The target is the probable nuclear hormone receptor HR3 from Bilateria, possibly just one domain of it.

Target sequence: MTQIEIIPCKVCGDKSSGVHYGVITCEGCKGFFRRSQSSVVNYQCPRNKQCVVDRVNRNRCQYCRLQKCLKLGMSRDGE

The site is mostly loop, including the target's stretch from I7 to G13, with strand residues V19 and I24 and helix residues K68 and L72 alongside. The binder is a 122-residue nanobody.

Starting sequence: EVQLLESGGGEVQPGGSLRLSCAASGFTFSDYLMSWYRQAPGKQREWVSVIYSGGTTYYAESVKGRFTISRDNAKNTLYLQMSSLRAEDTAVYYCTSYDEKELRYNYRAAYWGQGTLVTVKP

Predicted complex (target, then binder):
């Protein structure tokens, strides 16, 4: 296994697959961020914008997942 | 020269606590992610916890809720507070570091300490 697989995704803690958009992420967070940047999205948080984003809960709130991606430094400039 | 020097290992009874330290030198500590790994006799090396340069942490499921990783950038020191220790936590614990900014170019630049032994008595 490569060292990348040992280092968790910075966004959700799942197994990472590499550096994507400037941040160590899993394939799931890579794809999620790509989709969020390639179209007009209007994600809404169903709660208080403080949802837990981890491997188990990352799909429960797209708004909070995207905010965490951005806060942790994901950007197209990091390609 | 990069150096990682672990300390704080020892013998402890089940349910006890220990605090491990890792003194780092030879790199800009605040820019690096830091991790703990462990290896029990006869077993594969196991990831325990990570703390990123910005303070984000993750834990292996087997230690979540019992171990706390932290860092003191002013002292160039990584810590692992271990609580509620069990026999299966017996292992040599290793401090590791990895340049977050160099991951895009050379993800093999991880540095490893020599390890500190933790023994939880039966």
């Amino acid at each position: 296994m490569t060292q990348i697989e040992i280092i968790p995704c910075k966004v959700c803690g799942d197994k990472s697959s590499g550096v994507h958009y400037g941040v160590i992420t899993c394939e799931g967070c890579k794809g999620f961020f790509r989709r969020s940047q390639s179209s007009v999205v209007n994600y809404q948080c169903p709660r208080n914008k403080q949802c837990v984003v981890d491997r188990v809960n990352r799909n429960r709130c797209q708004y909070c997942r995207l905010q965490k991606c951005l806060k942790l430094g994901m950007s197209r400039d990091g390609e | 020269e990069v150096q990682l020097l672990e300390s704080g290992g020892g013998e402890v009874q089940p349910g006890g606590s220990l605090r491990l330290s890792c003194a780092a030198s030879g790199f800009t500590f605040s820019d690096y992610l830091m991790s703990w790994y462990r290896q029990a006799p006869g077993k594969q090396r196991e990831w325990v916890s990570v703390i990123y340069s910005g303070g984000t942490t993750y834990y292996a499921e087997s230690v979540k809720g019992r171990f706390t990783i932290s860092r003191d950038n002013a002292k160039n020191t990584l810590y692992l507070q271990m609580s509620s220790l069990r026999a299966e936590d017996t292992a040599v614990y290793y401090c590791t570091s990895y340049d977050e900014k160099e991951l895009r170019y050379n993800y093999r630049a991880a540095y490893w300490g020599q390890g500190t032994l933790v023994t939880v008595k039966p």

Numbering runs sequentially along each chain rather than by an antibody scheme. All structures and binding outcomes here are computed, not measured. Each candidate adds substitutions to the parent, the best design so far.

Candidate 1. Weaker or stronger in prediction: the binder with Y52->E/Y98->R/L103->I?

Result: Predicted weaker. In the parent, CDR2's Y52 lies against target K10 and I24 and hydrogen-bonds to the P8 backbone, while CDR3's Y98 and L103 cover target I7 and I24, respectively. Charged replacements for the tyrosines probably suit this greasy patch poorly, though the candidate has no reliable pose to confirm it.

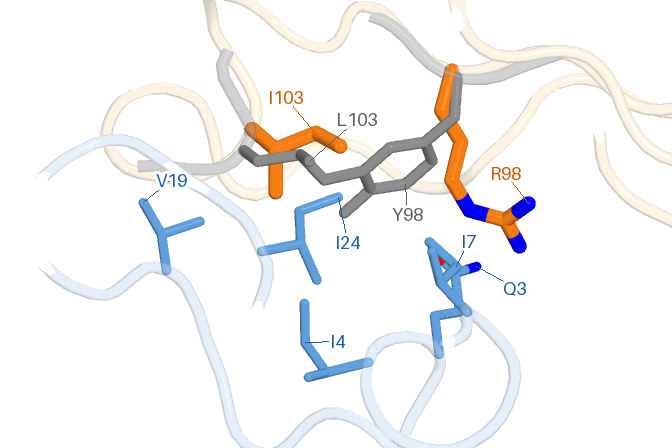
L103->I and Y98->R overlaid on the parent's pose near target I7, V19 and I24, with old side chains gray, new ones orange and target residues blue. The close-ups each come from a single predicted structure, whose polar contacts are dashed; the description keeps to bonds found in a majority of the models.

Candidate 2. Could V50->Y/Y58->R/Y98->R give the binder a tighter modelled hold?

Result: No, a looser hold is predicted. Binder V50 and Y58, both in CDR2, meet target P8, and Y58 also hydrogen-bonds to target K68 and the backbone of K10, V11 and C12. Crowding at P8 or losing either tyrosine could be responsible.

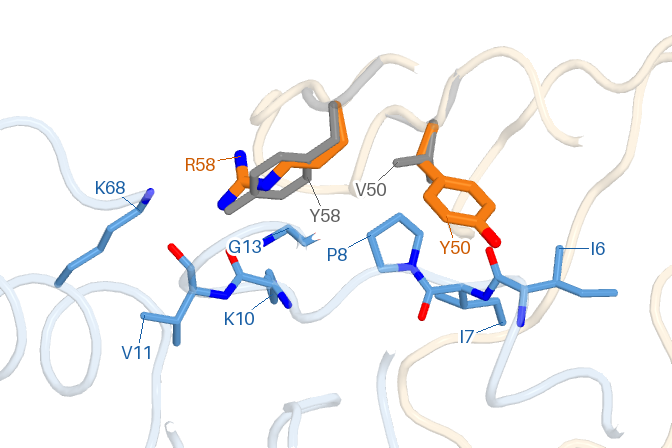
Y58->R and V50->Y overlaid on the parent's pose near target P8, K10 and K68.

Candidate 3. If the parent acquires Y58->G/Y107->S/R108->G/A110->H, which way does predicted binding move?

Result: Downward, the model suggests. The three CDR3 positions make no lasting contact in the parent, so suspicion falls on binder position 58, where glycine leaves no side chain to meet the target loop.

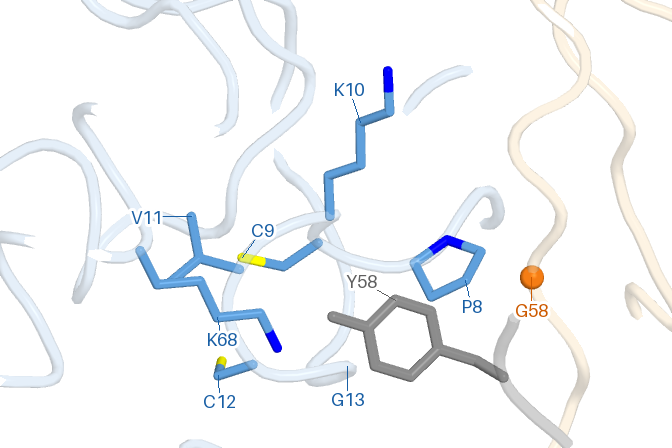
Y58->G beside target P8 through G13 and K68.

Candidate 4. Is Y58->V expected to make this a weaker binder?

Result: Yes, predicted weaker. This substitution isolates binder Y58. Valine is hydrophobic but short and without a hydroxyl, so it probably cannot reproduce either the ring's fit against the loop or its hydrogen bonds.

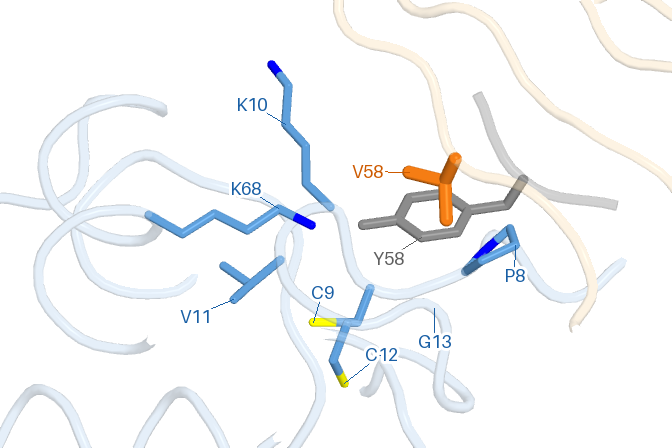
Y58->V beside target P8 through G13 and K68.

Candidate 5. After Y52->F/T56->D/R104->E, how well is the binder expected to bind?

Result: Less well than before, by prediction. Binder position 52 keeps its ring but loses the hydroxyl that likely bonds to the target's P8 backbone. Binder T56 only grazes target K10 and L72, while CDR3's R104, whose charge is reversed, contacts target V19 and the G78 backbone. Their effects cannot be separated.

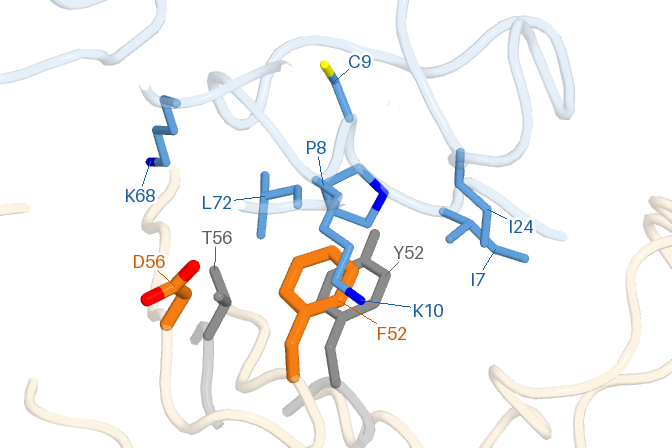
Y52->F and T56->D near target P8, K10, I24, K68 and L72.

Candidate 6. How does D99->E change computed affinity?

Result: It is predicted to stay about the same, and the parent is kept. Neither acid holds a steady target contact from this CDR3 position. Binder Y58 loses its hydrogen bond to target K68, which suggests that particular bond is dispensable.

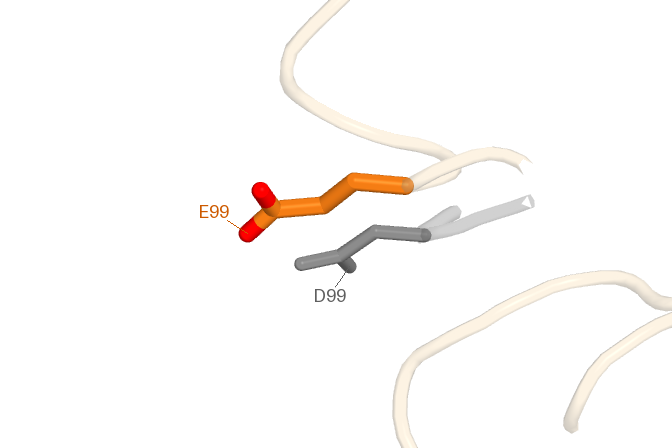
D99->E, with no target residue close enough to draw.

Candidate 7. Weaker or stronger in prediction: the binder with G54->S/T56->E/T96->F?

Result: Predicted much stronger, and this becomes the parent. In CDR2, E56 replaces a glancing contact with a salt bridge to target K68 and packing against K68 and L72, while S54 brushes target K10 and L72. In CDR3, F96 reaches target I7, which threonine did not steadily touch. A long acid facing lysine and a ring facing isoleucine are both plausible gains, but neither is tested alone.

The pose also shifts. Binder Y52, Y98 and Y105 gain contacts with target C9, I24 and S16, respectively, and binder R104 leaves target V19 and G78.

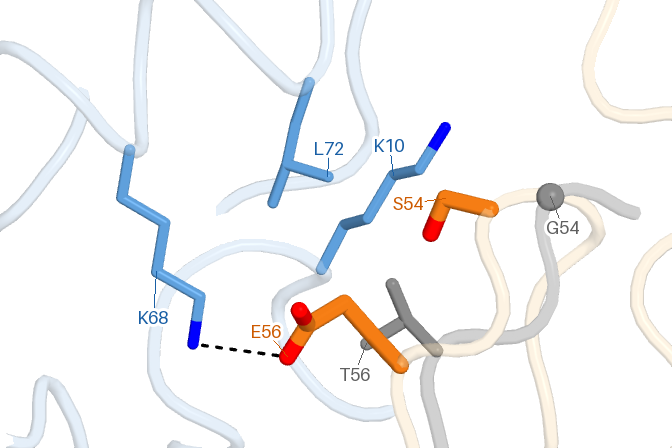
T56->E and G54->S near target K10, K68 and L72.

Candidate 8. Could D31->N/S53->I/Y98->I/E102->G tighten the modelled hold?

Result: Yes, a far tighter hold is predicted, and all four substitutions carry forward. Binder I98 rests on target I4, where tyrosine met I7 and I24. Binder position 31 in CDR1 still has no steady contact, 53 still skims target K10, and 102 gives up a faint touch on target V19.

The binder settles differently, bringing framework Y37 from the target's I6 backbone to Q3, and framework W47 onto target I6. Binder V50 and Y52 release target P8 and C9, respectively. A better fit to the target's N-terminal segment may explain the gain, though no single substitution can claim it.

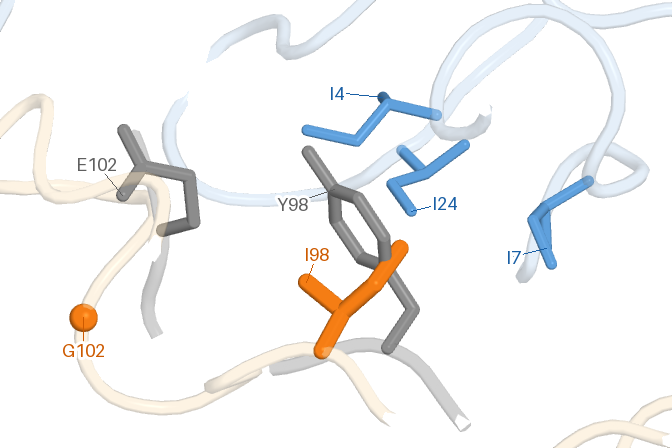
Y98->I and E102->G near target I4, I7 and I24.

Candidate 9. If the parent acquires I53->P/Y58->G/E100->D, which way does predicted binding move?

Result: Sharply downward in the model. Binder Y58 loses its ring, proline may distort CDR2, and the shorter aspartate may strain the salt bridge from CDR3's E100 to target K10. No dependable pose emerges to distinguish these possibilities.

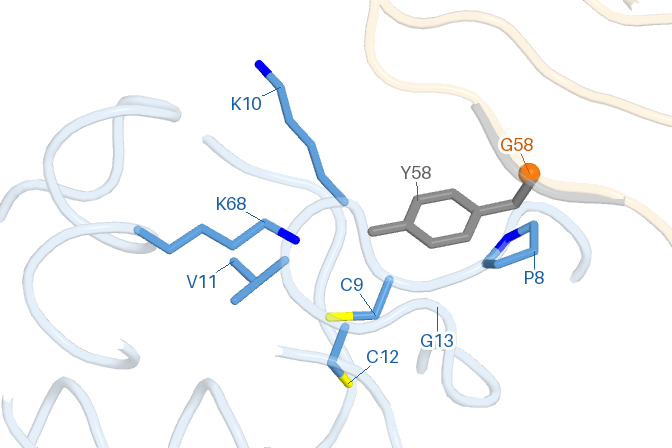
Y58->G overlaid on the parent's pose beside target P8 through G13 and K68.

Candidate 10. Is Y58->V expected to weaken the present parent?

Result: Yes, predicted far weaker. Binder Y58 still lies along target P8, K10, C12 and G13 and bonds to the loop's backbone. The contacts gained elsewhere apparently cannot compensate for its loss.

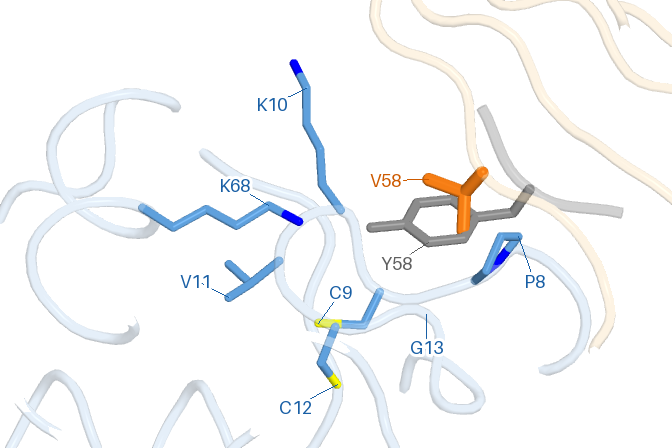
Y58->V near target P8 through G13 and K68.

Candidate 11. After Y52->F/F96->V/I98->Y, how well is the binder expected to bind?

Result: Far less well, by prediction. The parent's Y52 bonds to the target backbone at P8 and K10, which a phenylalanine side chain cannot do. Shrinking binder F96, now against target Q3, and enlarging I98 beside target I4 may also spoil the fit.

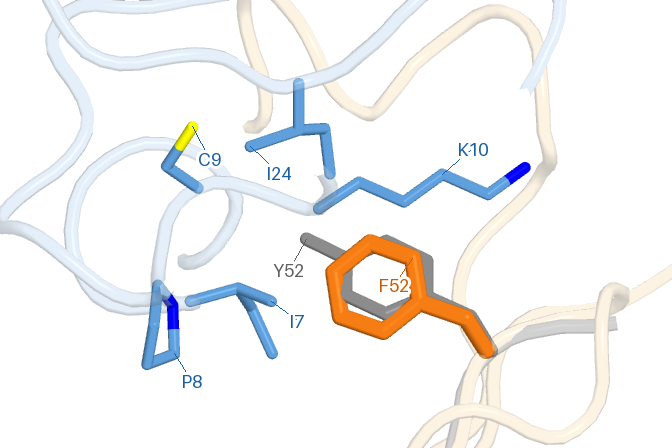
Y52->F overlaid on the parent's pose near target I7, P8, K10 and I24.

Candidate 12. How does Y52->R/S54->D/Y58->F/E100->L change computed affinity?

Result: A large drop is predicted. Both binder tyrosine hydroxyls disappear, along with E100's salt bridge, and arginine brings positive charge toward target K10. The new acid at peripheral binder position 54 evidently does not rescue the combination.

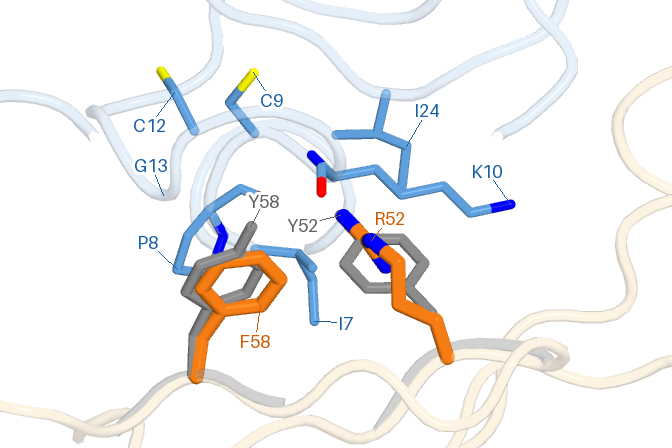
Y52->R and Y58->F overlaid on the parent's pose near target P8, K10, G13 and I24.

Candidate 13. Weaker or stronger in prediction: the binder with L33->D/S35->I/R104->N/R108->K?

Result: Predicted much weaker. The parent's R104 lies on target G22 and hydrogen-bonds to target S75 and the G73 and D77 backbone, a span probably too long for asparagine. Binder R108's contact with target V19 may suffer too. In CDR1, S35 has no steady contact, but D33 would place a charge near hydrophobic target I7 and I24.

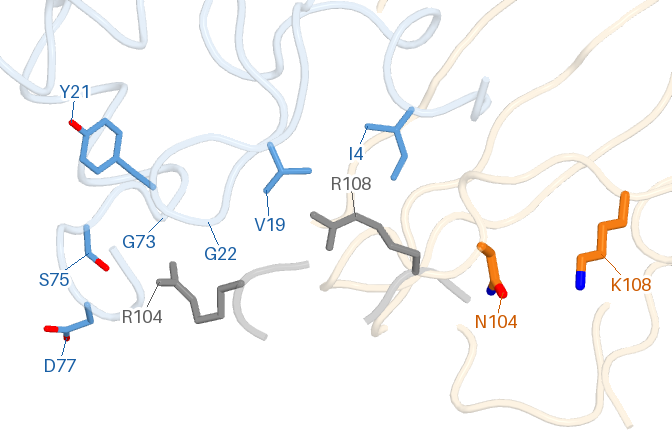
R104->N and R108->K overlaid on the parent's pose near target V19, G22, G73, S75 and D77.

Candidate 14. Could E56->D/F96->T/R104->L tighten the modelled hold?

Result: No, a far looser hold is predicted. Aspartate may fall short of target K68, threonine offers target Q3 less surface, and leucine cannot supply arginine's side-chain hydrogen bonds. Any of these could contribute.

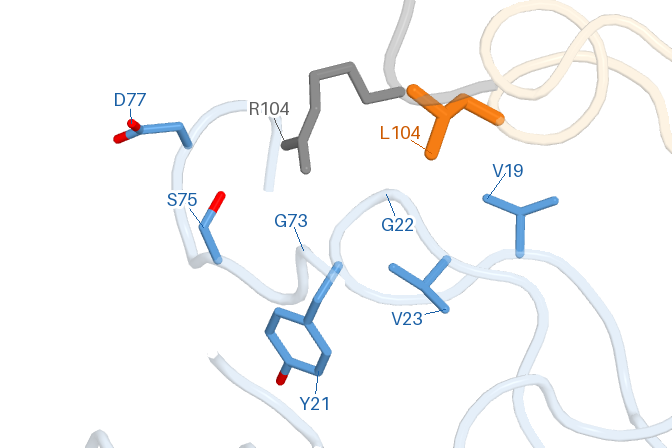
R104->L overlaid on the parent's pose near target G22, G73, S75 and D77.

Candidate 15. If the parent acquires Y52->R/Y58->W/I98->V/R104->S, which way does predicted binding move?

Result: Steeply downward in the model. Binder Y52, Y58 and R104 all bond to the target backbone and are replaced together, while valine trims the side chain facing target I4. Tryptophan keeps position 58 aromatic, but its own effect is hidden among the others.

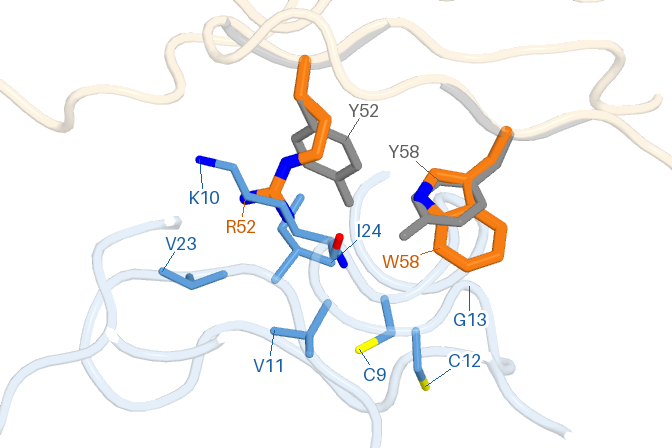
Y58->W and Y52->R overlaid on the parent's pose near target C9 through G13 and I24.

Candidate 16. Is Y52->I/F96->S/I98->Y/R108->Y expected to make this a weaker binder?

Result: Yes, predicted far weaker. Isoleucine keeps binder position 52 hydrophobic but offers no hydroxyl to the target backbone. The other substitutions alter side chains that meet target Q3, I4 and V19, so the cause may be shared.

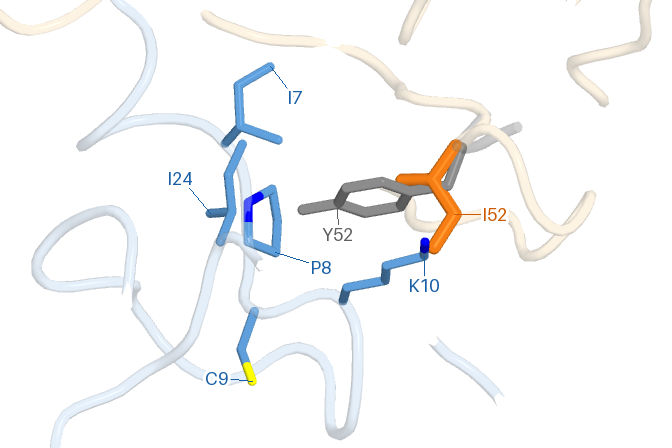
Y52->I overlaid on the parent's pose near target I7, P8, K10 and I24.

Candidate 17. After A110->D, how well is the binder expected to bind?

Result: Better than before, by prediction, and this becomes the parent. Neither alanine nor aspartate at this CDR3 position touches the target consistently, so the contacts do not explain the gain.

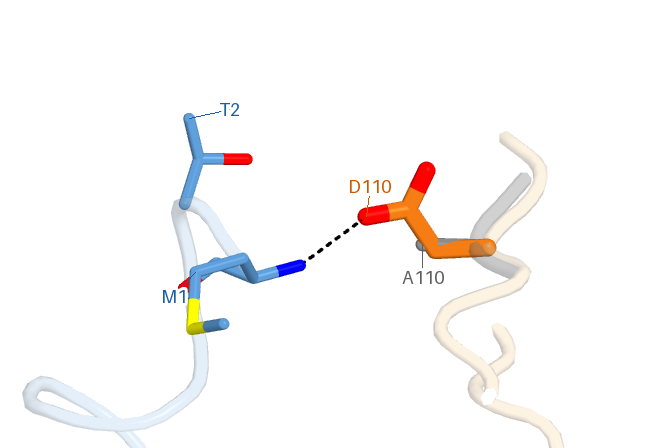
A110->D near target M1 and T2.

Candidate 18. How does L33->N change computed affinity?

Result: A large drop is predicted. Binder L33 only brushes target I7 and I24, too little contact to explain so big an effect. Leucine may shelter that hydrophobic patch or support neighbouring binder loops, which would also fit the outcome with D33 in candidate 13.

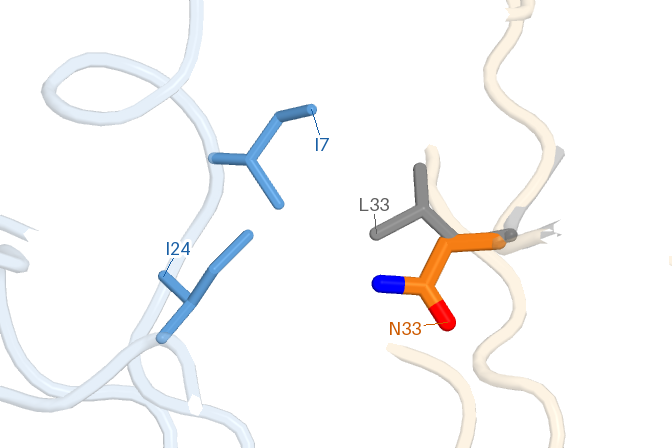
L33->N overlaid on the parent's pose near target I7 and I24.

The best design overall is candidate 17, predicted to bind far better than the start and with a confidently modelled interface. It carries D31->N/S53->I/G54->S/T56->E/T96->F/Y98->I/E102->G/A110->D.

Final sequence: EVQLLESGGGEVQPGGSLRLSCAASGFTFSNYLMSWYRQAPGKQREWVSVIYISGETYYAESVKGRFTISRDNAKNTLYLQMSSLRAEDTAVYYCFSIDEKGLRYNYRADYWGQGTLVTVKP

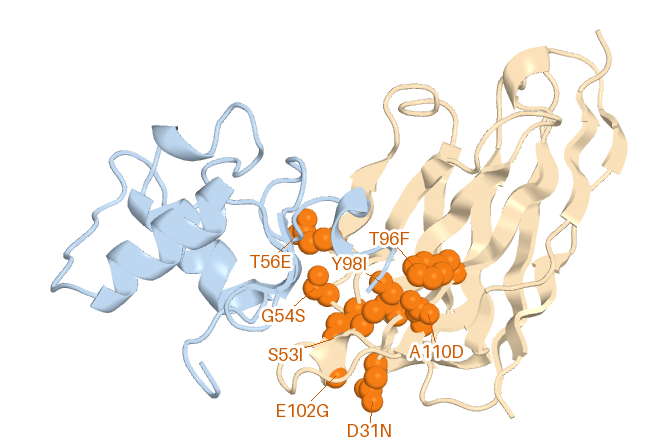
The whole final complex, with the target pale blue, the binder pale orange and side chains that differ from the start as orange spheres.

The predictions favor tyrosines at binder positions 52 and 58, whose rings lie against the target loop around P8 and K10 while hydrogen-bonding to its backbone. The evidence is firmest for Y58, since Y52 is never changed alone. Around them, the favored design has long acids, E56 and E100, paired with target K68 and K10, and an arginine at 104 reaching target S75 and the backbone of Y21, G73 and D77.

Hydrophobic and aromatic side chains cover the rest. Binder Y37, W47, V50, F96 and W112 meet the target segment from Q3 to P8, and binder L103 covers target V19 and I24. The predictions also favor leucine at binder position 33 and aspartate at 110, despite little direct contact. They argue against a small side chain at 58 or a polar one at 33 and, from combined substitutions only, against removing the tyrosine hydroxyls, placing charge at 52, or shortening the side chains at 56, 96, 100 and 104.